Scientist: The target is methylthioribulose-1-phosphate dehydratase, and the site is a patch of strands, loops and helix.

Target sequence: MISTDPWAGAVQDIIAAGRRMDRFGWVPATAGNISRRLPDGRIAITRSGGHKGHLTADGVIEVTADGRAVRAGDRPSAETLLHCHVYEASPDVGAVLHGHSVASTVLSMMEQGDAILLSGYEVLKVFEGQQTHDTTVRLPVFDNDQDIARLSGVVAPYLGRMPAGYVIRGHGVYVWGGTMDVALARLEGLEFLLACELERRKVAR

Starting nanobody: QVQLQESGGGLVQAGGSLRLSCAASGSISDRNAMGWYRQAPGKQREFVAISKGSGIKYAGSVKGRFTISRDNAKNTVYLQMNSLEPEDTAVYYCNVQRFLDEYWGQGTQVTVSA

A model of the two together, with the target as the first chain:
Amino acid sequence: MISTDPWAGAVQDIIAAGRRMDRFGWVPATAGNISRRLPDGRIAITRSGGHKGHLTADGVIEVTADGRAVRAGDRPSAETLLHCHVYEASPDVGAVLHGHSVASTVLSMMEQGDAILLSGYEVLKVFEGQQTHDTTVRLPVFDNDQDIARLSGVVAPYLGRMPAGYVIRGHGVYVWGGTMDVALARLEGLEFLLACELERRKVAR
Amino acid sequence: QVQLQESGGGLVQAGGSLRLSCAASGSISDRNAMGWYRQAPGKQREFVAISKGSGIKYAGSVKGRFTISRDNAKNTVYLQMNSLEPEDTAVYYCNVQRFLDEYWGQGTQVTVSA
Repeated sequence: MISTDPWAGAVQDIIAAGRRMDRFGWVPATAGNISRRLPDGRIAITRSGGHKGHLTADGVIEVTADGRAVRAGDRPSAETLLHCHVYEASPDVGAVLHGHSVASTVLSMMEQGDAILLSGYEVLKVFEGQQTHDTTVRLPVFDNDQDIARLSGVVAPYLGRMPAGYVIRGHGVYVWGGTMDVALARLEGLEFLLACELERRKVAR
Repeated sequence: QVQLQESGGGLVQAGGSLRLSCAASGSISDRNAMGWYRQAPGKQREFVAISKGSGIKYAGSVKGRFTISRDNAKNTVYLQMNSLEPEDTAVYYCNVQRFLDEYWGQGTQVTVSA
């Protein structure tokens, strides 16, 4: 039987994405959050707390387009606004992923400027607009800020120009796509490239 | 579009001082990074110093000798280089980063003689 319930489909996508990210170590402890756009413009998103690799349906809540919980008592992640602004920036986005990795954490902390340059890798082709390895993609690095509205305000003007997403310094990455499958492929590509960069920098010392 | 113009390079004896300036044209905010990199012959371009609204960072090799400062009203960044050593000899490049865009100056030669 194929479910036509958009909520059930979104919950299944989020649970599956959490297991996938956990397999790669991108949701340590209670870190990370995962969301899907719903047909009515609302958003299904992981609730605050809990391990994102062990989600059940009650670990997913519904928020409005501006990030307010639909059901009384639901507590959205503080970072829900960052997901909402990605969806607001492009109606074609259907899934947003936030993960934490050693590579993204370390590289963003090492970066003296405001972008990590990824150049010359075949896997860059997973990102929109990248047709060959002979390209450079800028991964912007934003300073971490516990005031999420302020952080989101700094990020928002650039959201339409980030083929690989962005990273928060000492924190983690935000990656998105038109579907959950595309978002996951881009996250895998980005994390592979960041791991390569970290290894190259170790060897080049 | 941002255009960068460095000045202040030259020849100086070891122990001496130079002050580099970089004037930027175009719209730059205090959230944007302005800084200095250098490249000695046969070596990779290396970080020297950067000023951003979140703070100032220096390469370990210049900390305590070099000071970066910034005049946001003039869109200008400065590098005061004191106690210069022959190992500081390089082309010094001004760099501005606006997250998704990056700009480089033409470079100014600094030569420190023994």

Colleague: The structures and effects on binding are all computed predictions, presumably reasonable but not measured. Numbering is sequential along each chain, and each mutant is compared with the best design so far, the reference.

Scientist: In the binder's CDR3, Asp101 forms a salt bridge with target Arg161. Is D101Y a stronger binder?

Colleague: No, it is predicted to be weaker. No reliable pose emerges, but tyrosine lacks the charge that probably holds the arginine.

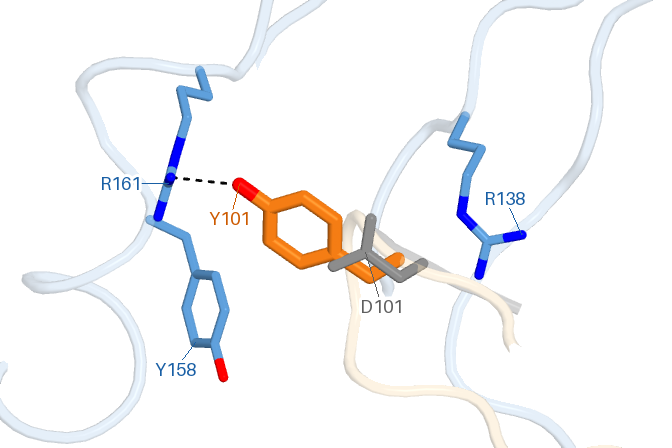
D101Y near target Arg138, Tyr158 and Arg161, with the old side chain gray, the new orange and target residues blue. Dashes in these pictures mark polar contacts in a single prediction; only those that persist from model to model count as bonds in the text.

Scientist: Verdict on D101V, at the same salt bridge?

Colleague: Predicted detrimental, with an uncertain pose. A small neutral residue also loses, suggesting that charge matters more than size.

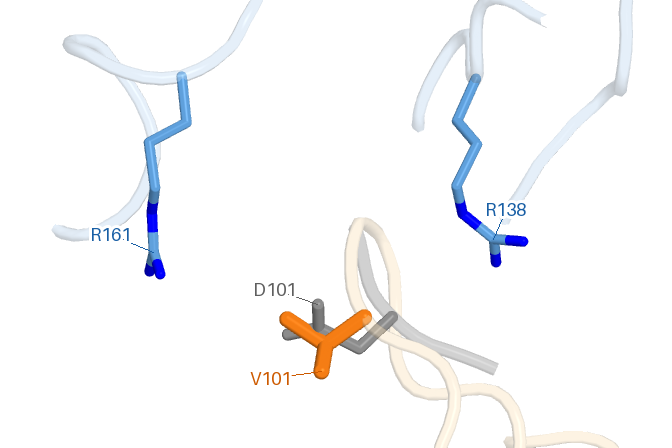
D101V near target Arg138 and Arg161.

Scientist: Binder Leu100 rests against target Pro140, Tyr158 and Arg161. Is L100Q worse at binding?

Colleague: Yes, far worse in prediction, with no settled placement. A polar amide probably suits those proline and tyrosine rings poorly.

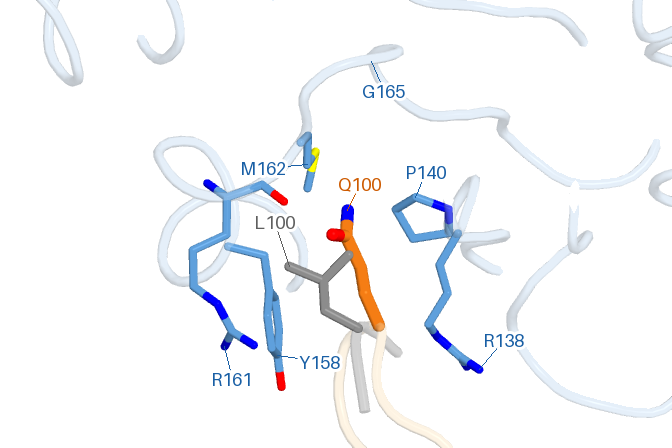
L100Q laid onto the reference pose, near target Pro140, Tyr158 and Arg161.

Scientist: Binder Gln97 hydrogen-bonds to target Asp114's backbone, and binder Arg98 grazes target Asp114 and Tyr158. Binder Phe99 lies against target Asp114, Phe142, Val154 and Tyr158. How would you categorise Q97P, R98I, F99Y and D101S together?

Colleague: Affinity-reducing, as modelled, and the pose is unclear. Losing the Asp101 bridge may contribute, but no substitution is isolated.

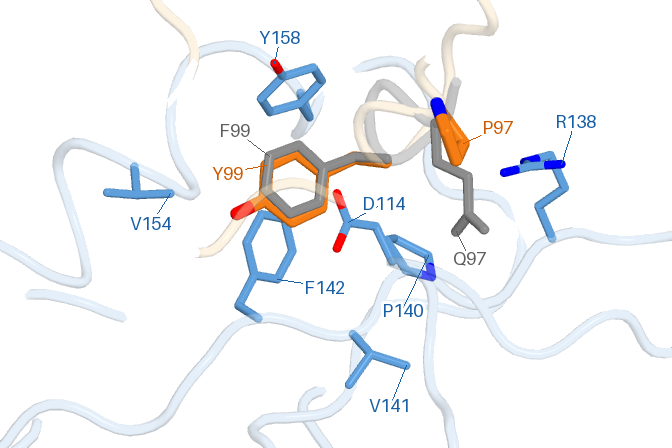
F99Y and Q97P near target Asp114, Phe142 and Tyr158.

Scientist: Binder Ile50 brushes target Gln112 and Gly113, while binder Glu102 pairs with target Arg138. I need to at least match the reference. Does I50L with L100G, D101G and E102L clear that bar?

Colleague: No, it is predicted to fall far short and has no dependable pose. Removing the leucine side chain and both acids plausibly costs packing and charge pairing together.

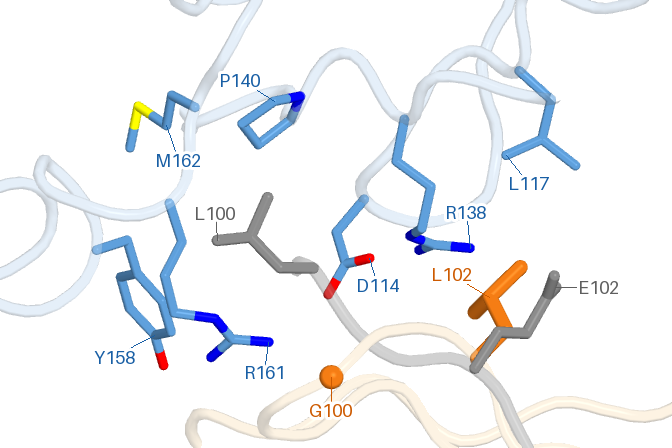
L100G and E102L laid onto the reference pose, near target Arg138, Pro140 and Tyr158.

Scientist: Does L100P, replacing the leucine against target Pro140 and Tyr158, bind more strongly?

Colleague: No, weaker binding is expected. Its placement is unresolved, though proline has less reach and may distort the loop.

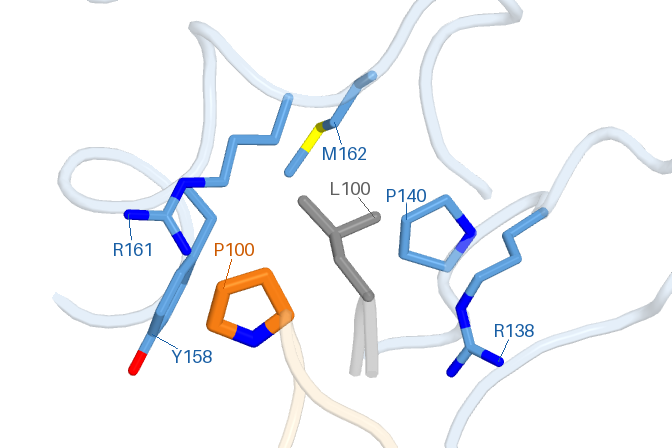
L100P near target Pro140, Tyr158 and Arg161.

Scientist: Verdict on Q97H, F99H, L100Y and D101Q, across the stretch touching target Asp114, Tyr158 and Arg161?

Colleague: Detrimental in the model, without a trustworthy pose. Altered nonpolar packing and the missing charge could both contribute.

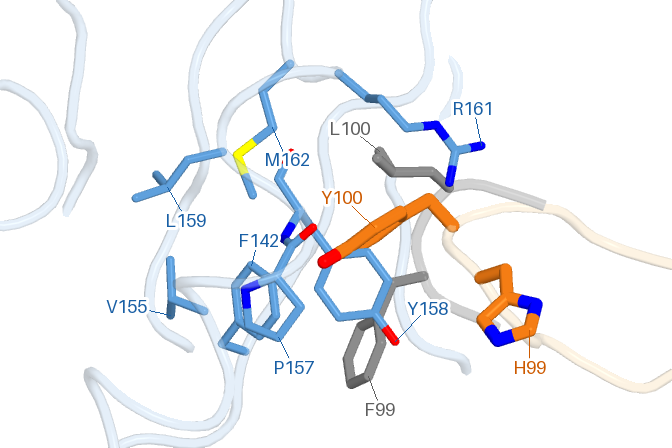
L100Y and F99H laid onto the reference pose, near target Phe142, Tyr158 and Arg161.

Scientist: Besides its ring contacts, binder Phe99 makes backbone hydrogen bonds to target Asp114 and Arg138. Is F99S worse?

Colleague: Yes, far worse by prediction, and its contacts are uncertain. Serine has the same backbone groups, so the missing ring is the likely cause.

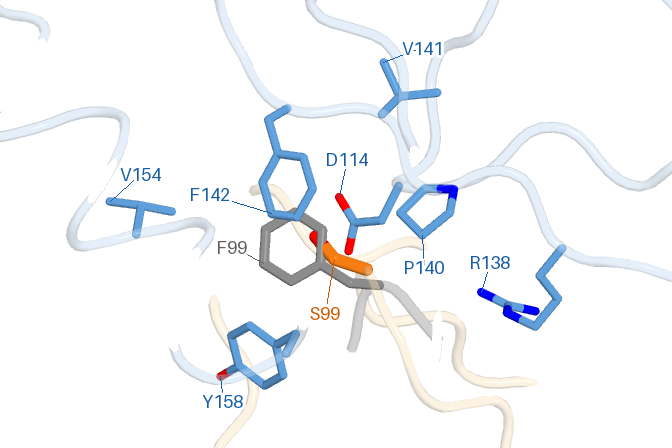
F99S near target Phe142, Val154 and Tyr158.

Scientist: Binder Lys52 pairs with target Asp143, close to the target's like-charged Arg169, while binder Ser54 has no steady contact. Categorise K52S and S54L combined with R98Q and F99D.

Colleague: Strongly affinity-reducing, as computed, with no clear pose. An acid in the ring's nonpolar spot is a plausible cause, though the effects cannot be separated.

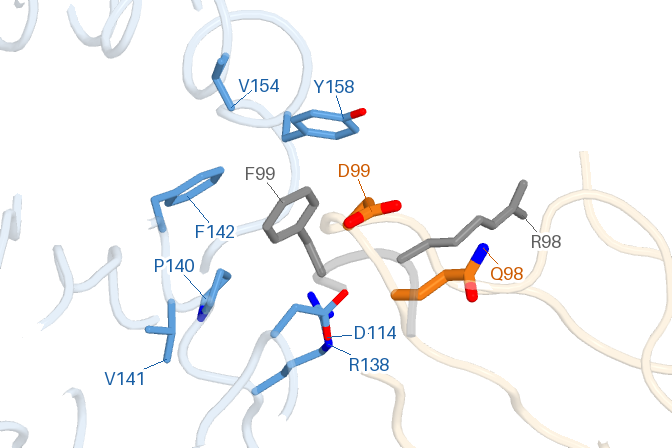
F99D and R98Q near target Asp114, Phe142 and Tyr158.

Scientist: L100R replaces the leucine beside target Arg161. Is it at least as good as the reference?

Colleague: No, its predicted binding falls short. The geometry is undetermined, but the new charge may repel that arginine.

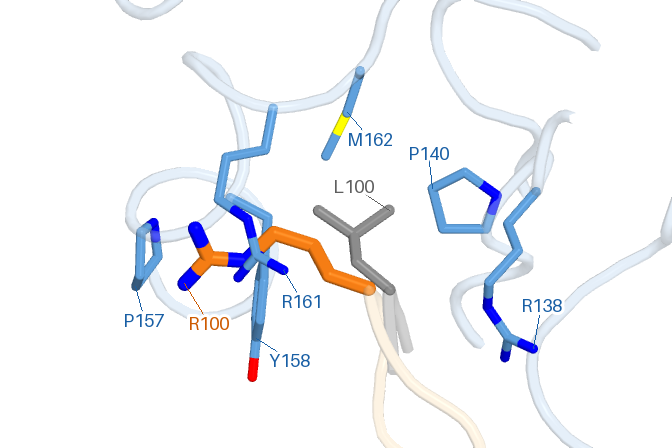
L100R laid onto the reference pose, near target Arg138, Tyr158 and Arg161.

Scientist: Binder Lys57, in CDR2, has no lasting target contact. Is K57R a stronger binder?

Colleague: No, it is predicted to bind about as well. The arginine reaches target Gln112, apparently to little effect, so the starting design remains the reference.

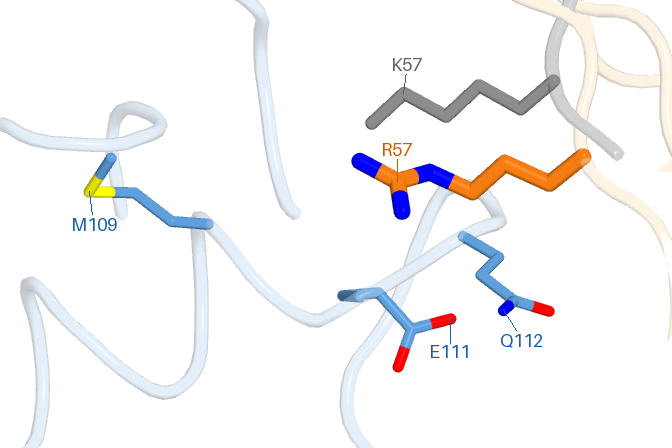
K57R near target Met109, Glu111 and Gln112.

Scientist: Verdict on R98Q alone, where the arginine only skims target Asp114 and Tyr158?

Colleague: Predicted beneficial, and it becomes the reference. Glutamine skims the same residues, while binder Arg31 gains contact with target Val154. Less positive charge near the target's arginines may help, but the local contacts don't explain the gain.

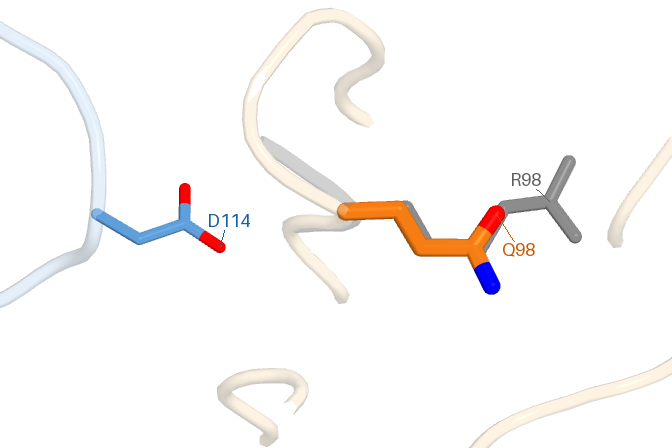
R98Q near target Asp114.

Scientist: Binder Ser54 and Gly55 lack steady contacts, Gln97 bonds to target Asp114's backbone, and binder Phe99 now lies against target Asp114, Val141, Phe142 and Tyr158. Is the mutant with S54D, G55S, Q97K and F99Y worse than the reference?

Colleague: No, it is predicted to be far better, and all these substitutions join R98Q in the reference. The pose shifts. Binder Asp54 makes a backbone hydrogen bond to target Gln112, which binder Ser55 also touches. The new Lys97 only grazes target Asp114 and Arg138. Binder Tyr99 keeps the backbone bonds and similar packing, touching target Val154 instead of Val141.

Binder Arg31 leaves target Val154 and the like-charged Arg150 to lie against Gly113 and bond with the backbones of Gln112 and Asp114. Binder Phe47 loses contact with target Gln112. A closer fit to this target loop may explain the gain, but no single substitution can take the credit.

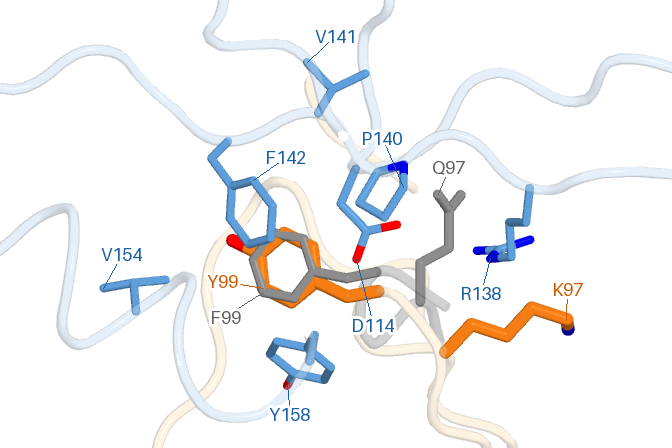
F99Y and Q97K near target Asp114, Arg138, Phe142 and Tyr158.

Scientist: Binder Arg31, in CDR1, also forms a salt bridge with target Asp143. Categorise R31Y, D54R, Y99F and D101W, whose old contacts include target Gln112, Tyr158 and Arg161.

Colleague: Sharply affinity-reducing in prediction, with no credible pose. Phenylalanine at 99 is tolerated in earlier designs, so the lost salt bridges or the charge reversal at 54 seem likelier causes.

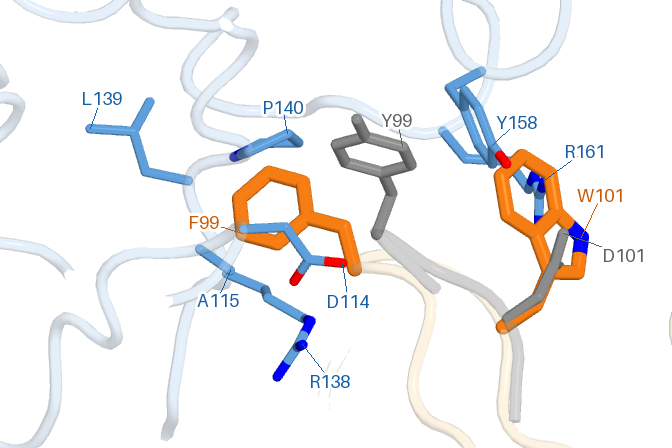
Y99F and D101W laid onto the reference pose, near target Asp114, Tyr158 and Arg161.

Scientist: Binder Asn32 hydrogen-bonds to target Asp114, and binder Ser55 touches target Gln112. Does R31S with N32I, S55G and D101L at least match the reference?

Colleague: No, it is expected to fall far short, and cannot be placed reliably. It probably gives up polar contacts at both the loop and target Arg161.

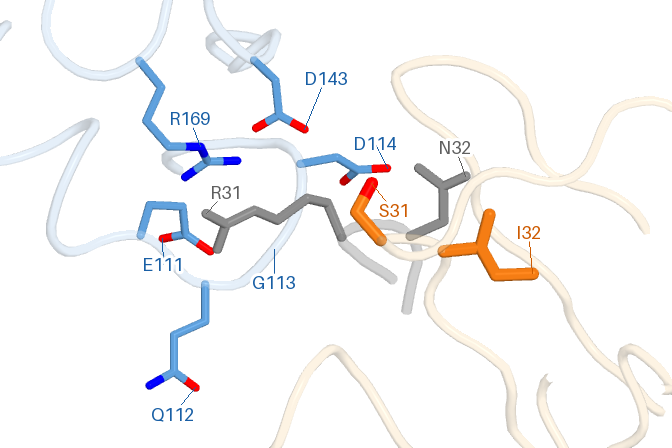
R31S and N32I near target Gln112, Asp114 and Asp143.

Scientist: S55G, Y99K, L100Y and D101K change residues touching target Gln112, Phe142, Pro140 and Arg161, respectively. Is this mutant stronger?

Colleague: No, its computed binding is far weaker and its pose doubtful. Lysines facing a nonpolar patch and an arginine are plausible liabilities.

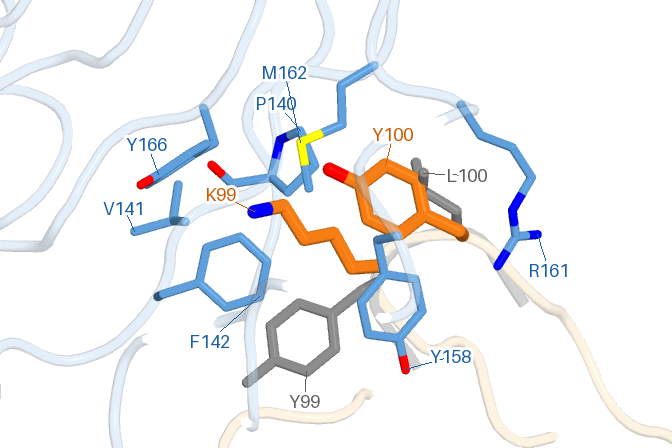
Y99K and L100Y laid onto the reference pose, near target Pro140, Phe142 and Tyr158.

Scientist: Verdict on R31L alone, replacing the arginine that links target Gln112's backbone and Asp143?

Colleague: Highly detrimental, the model predicts. Leucine keeps the backbone bond to target Asp114 and touches Asp143, but the salt bridge and Gln112 bond disappear. Binder Leu100 also loses contact with target Arg138. Arginine's charged, hydrogen-bonding tip therefore seems important.

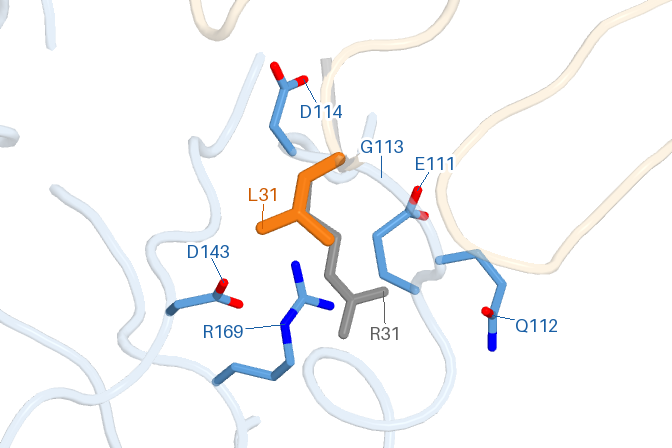
R31L near target Gln112, Asp114, Asp143 and Arg169.

Scientist: Which design is best overall?

Colleague: The one carrying S54D, G55S, Q97K, R98Q and F99Y. It is predicted to bind far better than the start, with moderate confidence in its interface.

Its sequence: QVQLQESGGGLVQAGGSLRLSCAASGSISDRNAMGWYRQAPGKQREFVAISKGDSIKYAGSVKGRFTISRDNAKNTVYLQMNSLEPEDTAVYYCNVKQYLDEYWGQGTQVTVSA

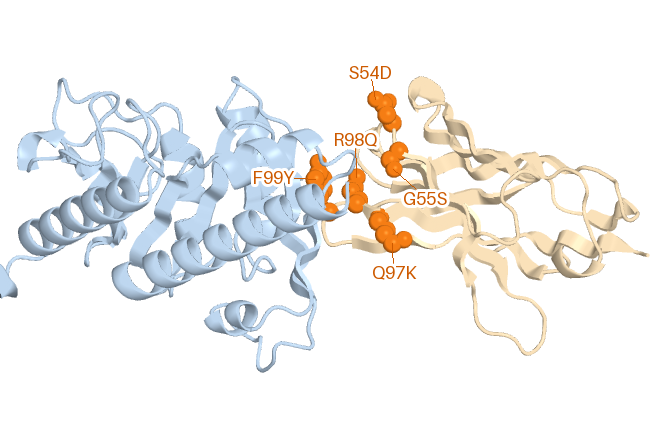
The final complex, with the target pale blue, the binder pale orange and side chains that differ from the start as orange spheres.

Scientist: What does this target want from a binder?

Colleague: In CDR3, the predictions favor phenylalanine or tyrosine at 99 against target Phe142, Val154 and Tyr158, leucine at 100 against target Pro140 and Tyr158, and aspartate at 101 paired with target Arg161. They prefer glutamine to arginine at 98.

In CDR1, they favor Arg31, reaching target Asp143 and the Gln112 backbone. Binder Asn32, Asp54 and Ser55 also engage that target loop, and binder Lys52 pairs with its Glu111, though their separate contributions are untested.

The predictions argue against losing the ring at 99, putting polar residues or proline at 100, removing the negative charge at 101, or trading Arg31 for a nonpolar side chain.